The starting design is a 64-residue minibinder that sets its third strand and third helix against a transmembrane protein from Aliidongia, possibly a single domain of it.

Target: MPPTSLVEDTHWGVRVMKASILLPALALVAGPARAELISCPDQLAVEERVVQMPDGWQSFQNQAEHPLAGVSLFEGLPSEQATLVPDSSRKQGKRIITSRITSWNLPTSREGYWLACLYGGTGMVVARKLPDGVKSCRVESDATTDPPSPVRIECR

Starting binder: MKPEEIKDLTLEDLKELGVYSVDEDGQPYVRINYDGIAKAVKIKAGTEEEFVKKAKEVMARYLQ

A model of the two together, with the target as the first chain:
């Protein structure tokens, strides 16, 4: 029962050939949902504008492209600015510190959680709502940069 | 604590309950302990009144 088009759905719903209307959505369940990998864009291009220009001043945008600089988790919408403190944040490396691992435990909240990508030199963030039922997130960042740059984000 | 008990809390009440703190950078946060799970939430707000309002909303979201 492939989920492709409607044609010749002969092996499903056996009782009705010409009214094979149902497509099995079950085969479209994402594969194993053990951990979701999330990729932040490496850069964010923004256009910034002064909303109210003071008399006698002009504005100029010195930097339109901004590098990825971090990850934050919010309880509720990022605009509400309720930021979770990580439950763990520690350096990792065999002989030389090369990464930092940051993690959060995510108890159930009525509003859920949003993961936000943070960018250097701008207050603009991009964010996505985590699926209901996510219990934890872990961010690995390259500790050889300043600030450490996120390289791997896993939630669940 | 029940959700209806939260709505009238003041900043002083939060301090007396031990759920209000300030981190080393001066950022205020609340500590929530629900069903054995502790969570610290930083709340950025422009005024003390706004902080308290948001803190109470966040606290209530965990008390279900």
């Amino acid at each position: 029962m492939p989920p492709t088009s409607l044609v010749e759905d002969t092996h499903w719903g056996v009782r009705v050939m010409k009214a094979s209307i149902l497509l099995p959505a079950l085969a479209l369940v994402a594969g194993p949902a053990r951990a979701e990998l999330i990729s932040c864009p490496d850069q964010l291009a923004v256009e910034e504008r002064v909303v109210q220009m003071p008399d006698g001043w002009q504005s100029f945008q010195n930097q339109a492209e901004h590098p990825l600089a971090g990850v934050s988790l919010f309880e509720g919408l990022p605009s509400e600015q309720a930021t979770l403190v990580p439950d763990s944040s520690r350096k990792q490396g065999k002989r030389i510190i090369t990464s930092r691992i940051t993690s959060w435990n995510l108890p159930t909240s009525r509003e859920g959680y949003w993961l936000a990508c943070l960018y250097g030199g701008t207050g603009m963030v991009v964010a996505r709502k985590l699926p209901d039922g996510v219990k934890s997130c872990r961010v690995e960042s390259d500790a050889t940069t300043d600030p450490p740059s996120p390289v791997r984000i896993e939630c669940r | 604590m029940k959700p209806e008990e939260i709505k009238d809390l003041t900043l002083e009440d939060l301090k007396e309950l031990g759920v209000y703190s300030v981190d080393e950078d001066g950022q205020p946060y609340v500590r929530i302990n629900y069903d054995g799970i502790a969570k610290a939430v930083k709340i950025k707000a422009g005024t003390e009144e706004e902080f308290v309002k948001k803190a109470k909303e966040v606290m209530a979201r965990y008390l279900q």

All structures and outcomes here are model predictions, not experimental results. Binder Ala40, Lys42 and Lys44 pair backbone to backbone with target Val85, Thr83 and Gln81. Binder Lys39 and Arg61 form salt bridges with target Asp87 and Glu75, respectively, while binder Ile37 and Tyr62 rest against target Pro107. This design is the first incumbent, the best so far, on which mutants are built.

## Mutant 1

I37F/K54N computes as strongly negative for binding against the incumbent. No reliable pose emerges. Phenylalanine may crowd target Pro107, where isoleucine fits, and asparagine may fall short of Lys54's hydrogen bond to the target Glu80 backbone.

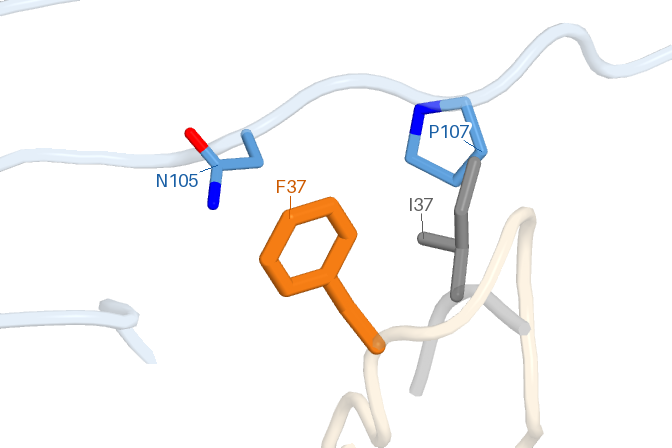
I37F, overlaid on the earlier pose, near target Asn105 and Pro107, with the old side chain gray, the new orange and target residues blue. In every panel, a dashed line is a polar contact in that particular model; the text follows the consensus of the predictions, so the two can differ.

## Mutant 2

A40F/I43Y is predicted to be sharply affinity-reducing. Its placement is uncertain. In strand 3, Ala40 lies against target Val85 and Ile43 grazes target Gln81 and Ala82, so added rings could obstruct the backbone pairing.

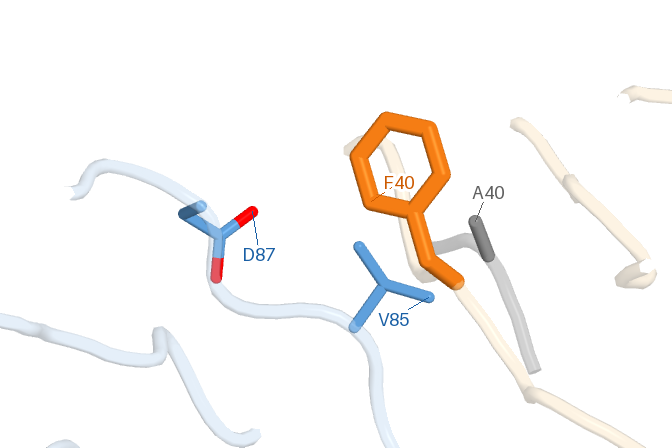
A40F near target Val85 and Asp87.

## Mutant 3

In silico, the affinity of K42E/Q64Y declines steeply. The model cannot place it confidently. Glutamate could keep Lys42's backbone bond to target Thr83 but may cover target Val85 less well. Tyrosine also enlarges the terminal residue that touches target Arg110.

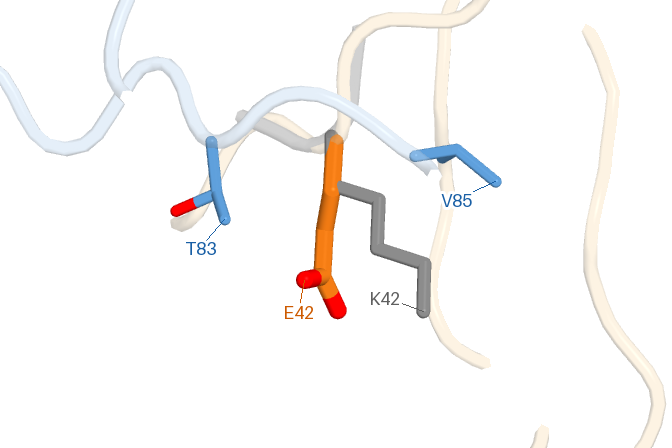
K42E near target Thr83 and Val85.

## Mutant 4

Per the model, K39T/R61D probably lowers affinity greatly. No dependable complex results. Both mutations remove a cation from a salt bridge, with target Asp87 and Glu75 respectively, and aspartate may repel the latter.

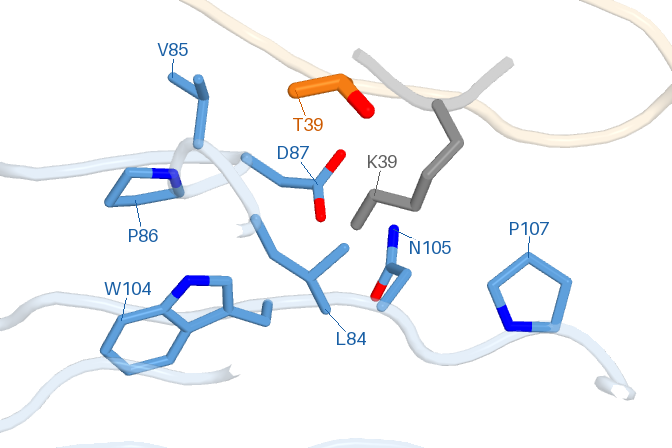
K39T near target Leu84, Asp87, Asn105 and Pro107.

## Mutant 5

K44H/Y62K computes as negative for binding. The pose is unresolved. Lysine lacks the ring and hydroxyl with which Tyr62 meets target Pro107 and Tyr113, while histidine changes the loop residue lying along target Gln81. Either could matter.

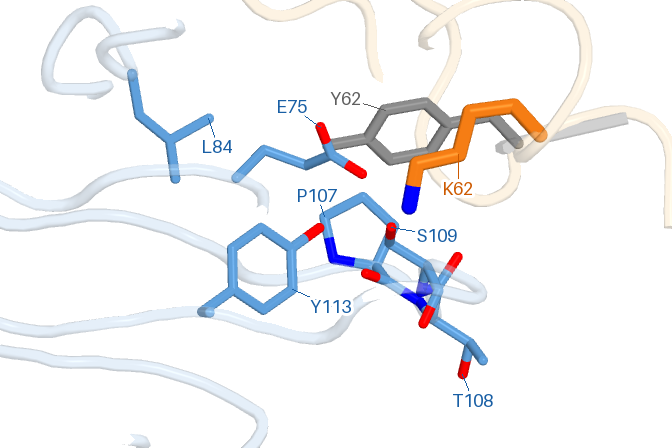
Y62K, overlaid on the earlier pose, near target Glu75, Pro107 and Tyr113.

## Mutant 6

K44T/R61Y is predicted to be strongly affinity-reducing. Again the placement is unreliable. Tyrosine cannot replace Arg61's charge pairing with target Glu75, and threonine offers less side chain to target Gln81.

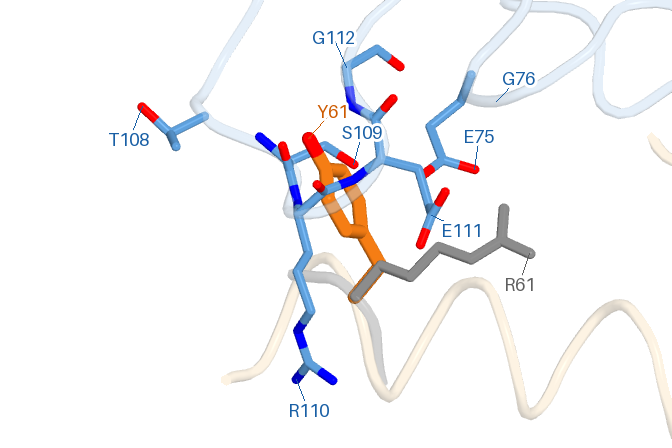
R61Y, overlaid on the earlier pose, near target Glu75, Arg110 and Glu111.

## Mutant 7

In silico, the affinity of Y34K/A60K improves greatly, making it the incumbent. Tyr34, in strand 2, has no stable target contact, whereas Lys34 leans on target Pro107 and hydrogen-bonds to the target Thr108 backbone. Binder Asp35 also engages Pro107 and bonds to both backbone and side chain of Thr108. Lys60 loses alanine's backbone bond to target Arg110. The new grip on the loop plausibly explains the gain, though neither mutation is tested alone.

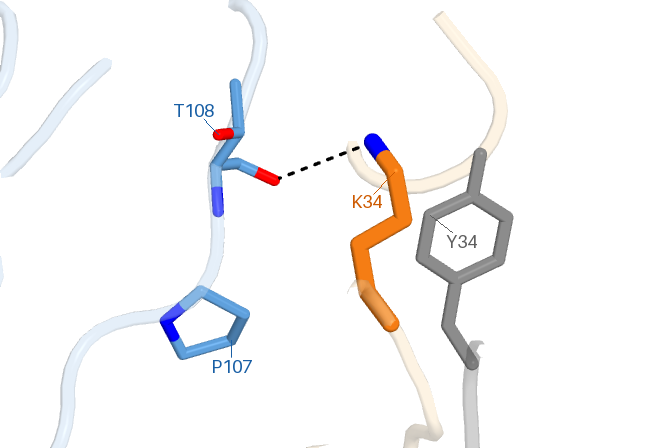
Y34K near target Pro107 and Thr108.

## Mutant 8

Per the model, I43Y/Q64M probably lowers affinity substantially. No trustworthy pose is found. Ile43 and Gln64 only brush target Gln81 and Arg110, so lost contacts explain little. With I43Y in a second poor mutant, its bulk is suspect.

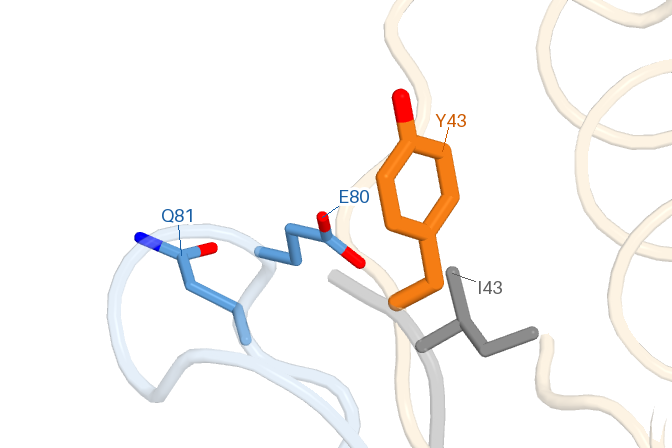
I43Y near target Glu80 and Gln81.

## Mutant 9

K34H/Y62H computes as strongly negative for binding. Both histidines hydrogen-bond to the target Thr108 backbone, and His62 also to target Glu75. However, both lose target Pro107, as does binder Asp35. Position 62 also loses target Tyr113, and binder Lys39 its bond to target Asn105. Polar bonds seem a poor substitute for covering the proline.

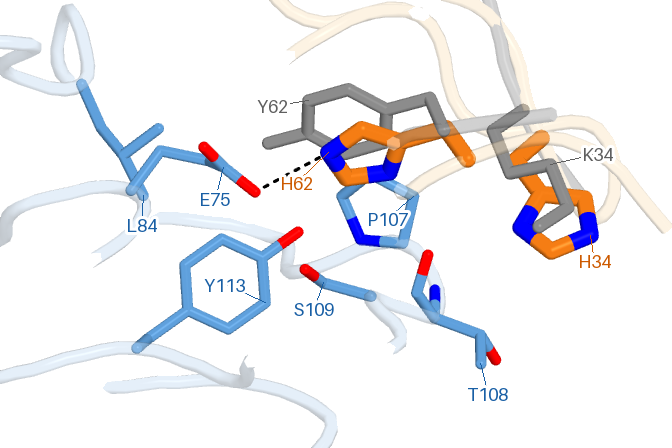
Y62H and K34H near target Glu75, Pro107, Thr108 and Tyr113.

## Mutant 10

K39F/V58D is predicted to be sharply affinity-reducing. The docking is uncertain. Phenylalanine can supply neither Lys39's salt bridge to target Asp87 nor side-chain hydrogen bonds. Val58, in helix 3, skims target Glu75 and Ala82, where aspartate could be repelled.

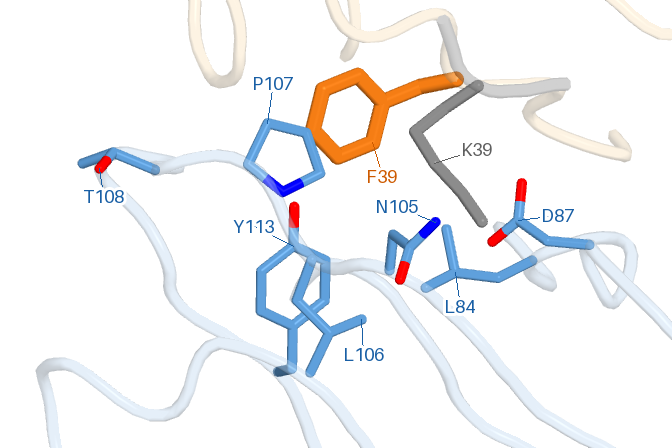
K39F, overlaid on the earlier pose, near target Leu84, Asp87 and Pro107.

## Mutant 11

In silico, the affinity of E16K/R31T improves, and it becomes the incumbent. Neither position, in helix 2 and strand 2 respectively, holds a target contact before or after, so the contacts leave this gain unexplained.

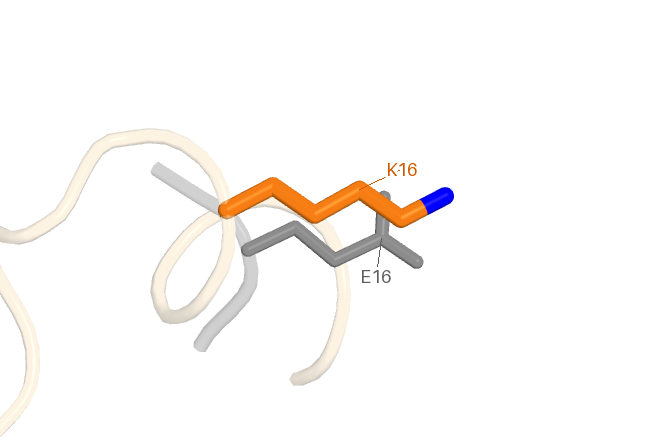
E16K, with no target residue close enough to draw.

## Mutant 12

Per the model, D35Y/V41L probably lowers affinity greatly. Its pose is undetermined. Tyrosine removes the compact carboxylate suited to bonding with target Thr108, and leucine may be too long where Val41 meets target Ala82.

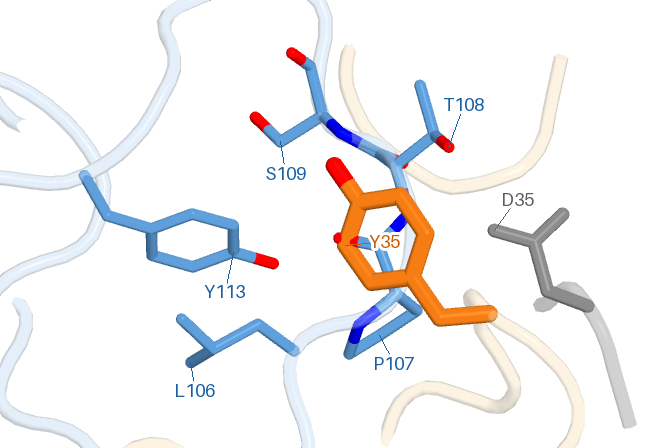
D35Y, overlaid on the earlier pose, near target Pro107 and Thr108.

## Mutant 13

K34L/R61M computes as strongly negative for binding. No credible pose emerges. Leucine could plausibly touch target Pro107 as Lys34 does, but methionine cannot keep Arg61's salt bridges, now to both target Glu75 and Glu80.

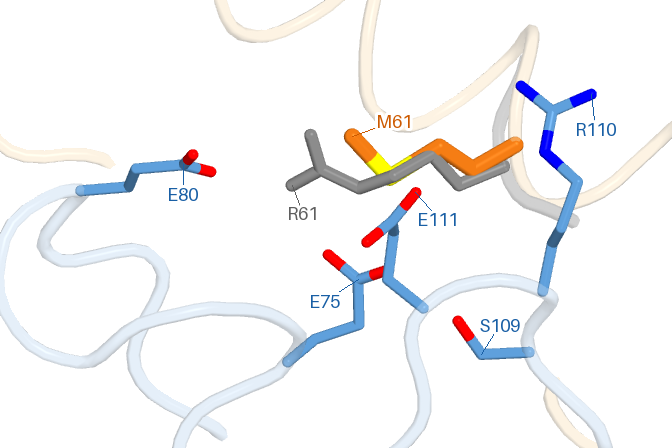
R61M, overlaid on the earlier pose, near target Glu75 and Glu80.

## Mutant 14

K60I/Y62R is predicted to be sharply affinity-reducing. The model settles on no placement. Lys60 has only slight contact with target Arg110 to lose, whereas Tyr62 spans target Glu75, Pro107, Thr108, Ser109 and Tyr113. A charged arginine may suit that partly nonpolar pocket poorly.

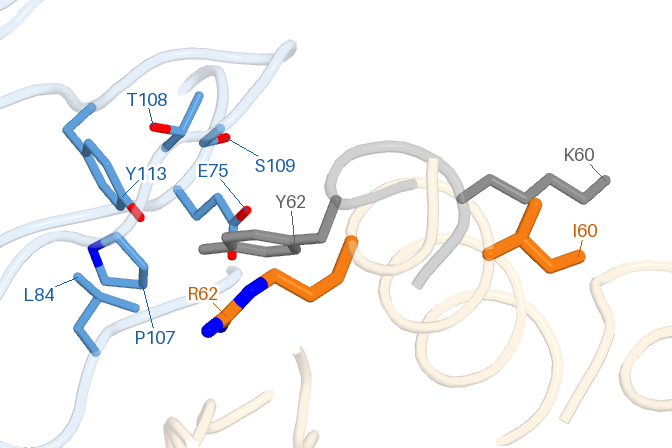
Y62R and K60I, with target Glu75, Pro107 and Tyr113.

## Mutant 15

In silico, the affinity of V30I/K60D improves, giving a new incumbent. Asp60 replaces a like-charged neighbor of target Arg110 with a salt bridge and restores the backbone hydrogen bond. That is the likelier cause, although Ile30, which like valine stays clear of the target, could act through the fold.

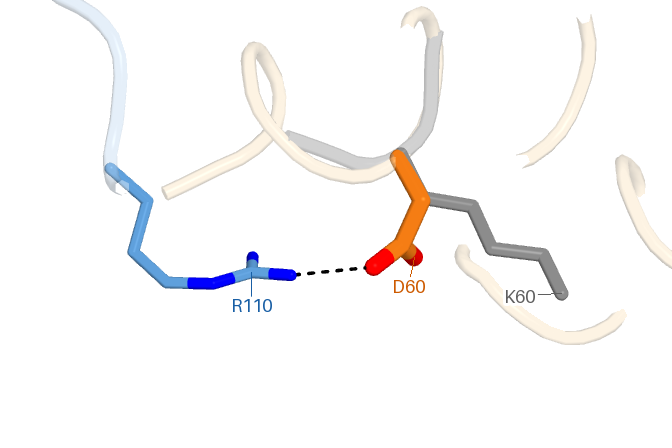
K60D near target Arg110.

## Mutant 16

Per the model, K34A/Y62M probably leaves affinity about the same, so the incumbent stays. Ala34 keeps target Pro107 but loses the Thr108 bond, and Met62 retains only target Glu75. Binder Ile37 loses target Pro107 and binder Lys39 its bond to target Val85, while binder Ile43 gains target Ala82. The contacts do not explain such tolerance, but neither Lys34 nor Tyr62 appears indispensable.

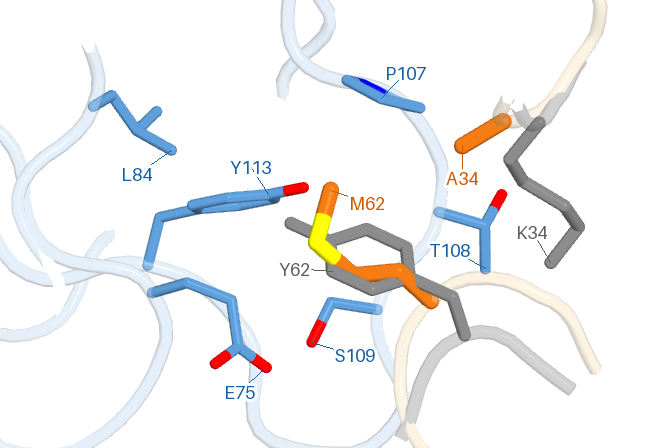
Y62M and K34A near target Glu75, Pro107, Thr108 and Tyr113.

## Mutant 17

K39M/D60E computes as negative for binding. Met39 touches target Leu84, Pro107 and Tyr113 but gives up the Asp87 salt bridge and Val85 hydrogen bond. Glu60 keeps its charge yet only grazes target Arg110, suggesting that length matters. Binder Lys34 and Arg61 also lose bonds to the target loop. New contacts from binder Ile37, Val41 and Tyr62 apparently do not compensate.

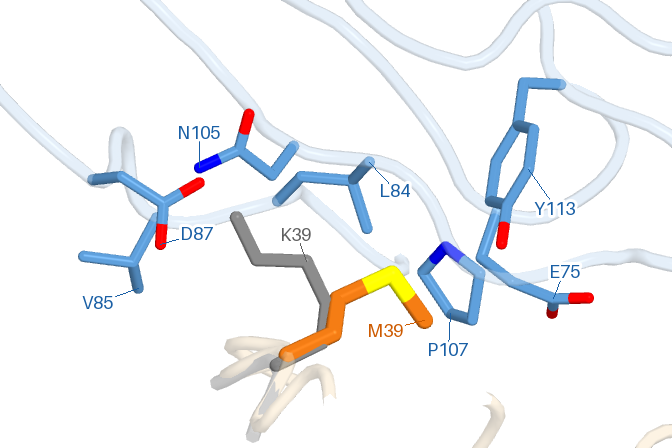
K39M near target Leu84, Asp87, Pro107 and Tyr113.

## What the target favors

The best design is mutant 15, carrying E16K/V30I/R31T/Y34K/A60D. It is predicted to bind far better than the start, with a confidently modelled interface.

Final binder: MKPEEIKDLTLEDLKKLGVYSVDEDGQPYITINKDGIAKAVKIKAGTEEEFVKKAKEVMDRYLQ

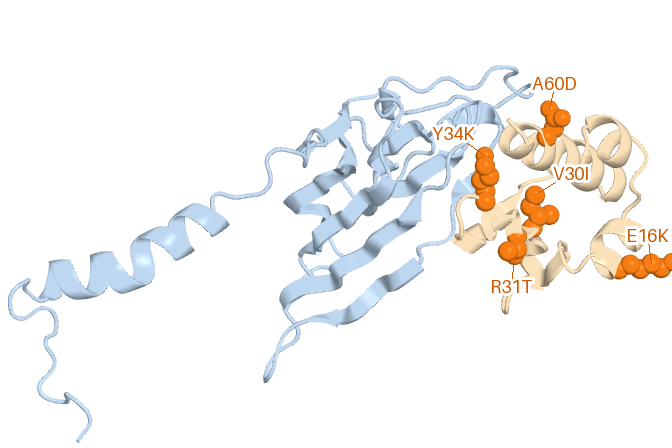
The final complex, with the target pale blue, the binder pale orange and side chains that differ from the start as orange spheres.

The predictions favor keeping the backbone pairing of binder Ala40, Lys42 and Lys44 with the target, and avoiding extra bulk at positions 37, 40, 41 and 43. Since all mutations come in pairs, these preferences remain inferences.

Around that strand, the models favor matched charges: binder Lys39 for target Asp87, binder Arg61 for target Glu75 and Glu80, and a short acidic Asp60 for target Arg110. Every mutant that replaces Lys39 or Arg61 is predicted to bind worse.

At the target's Pro107 and Thr108, they favor nonpolar cover plus hydrogen bonds, supplied by binder Lys34, Asp35, Ile37 and Tyr62. Alanine at 34 with methionine at 62 is tolerated, while lysine, arginine and histidine at 62 appear only in poorer mutants and look best avoided.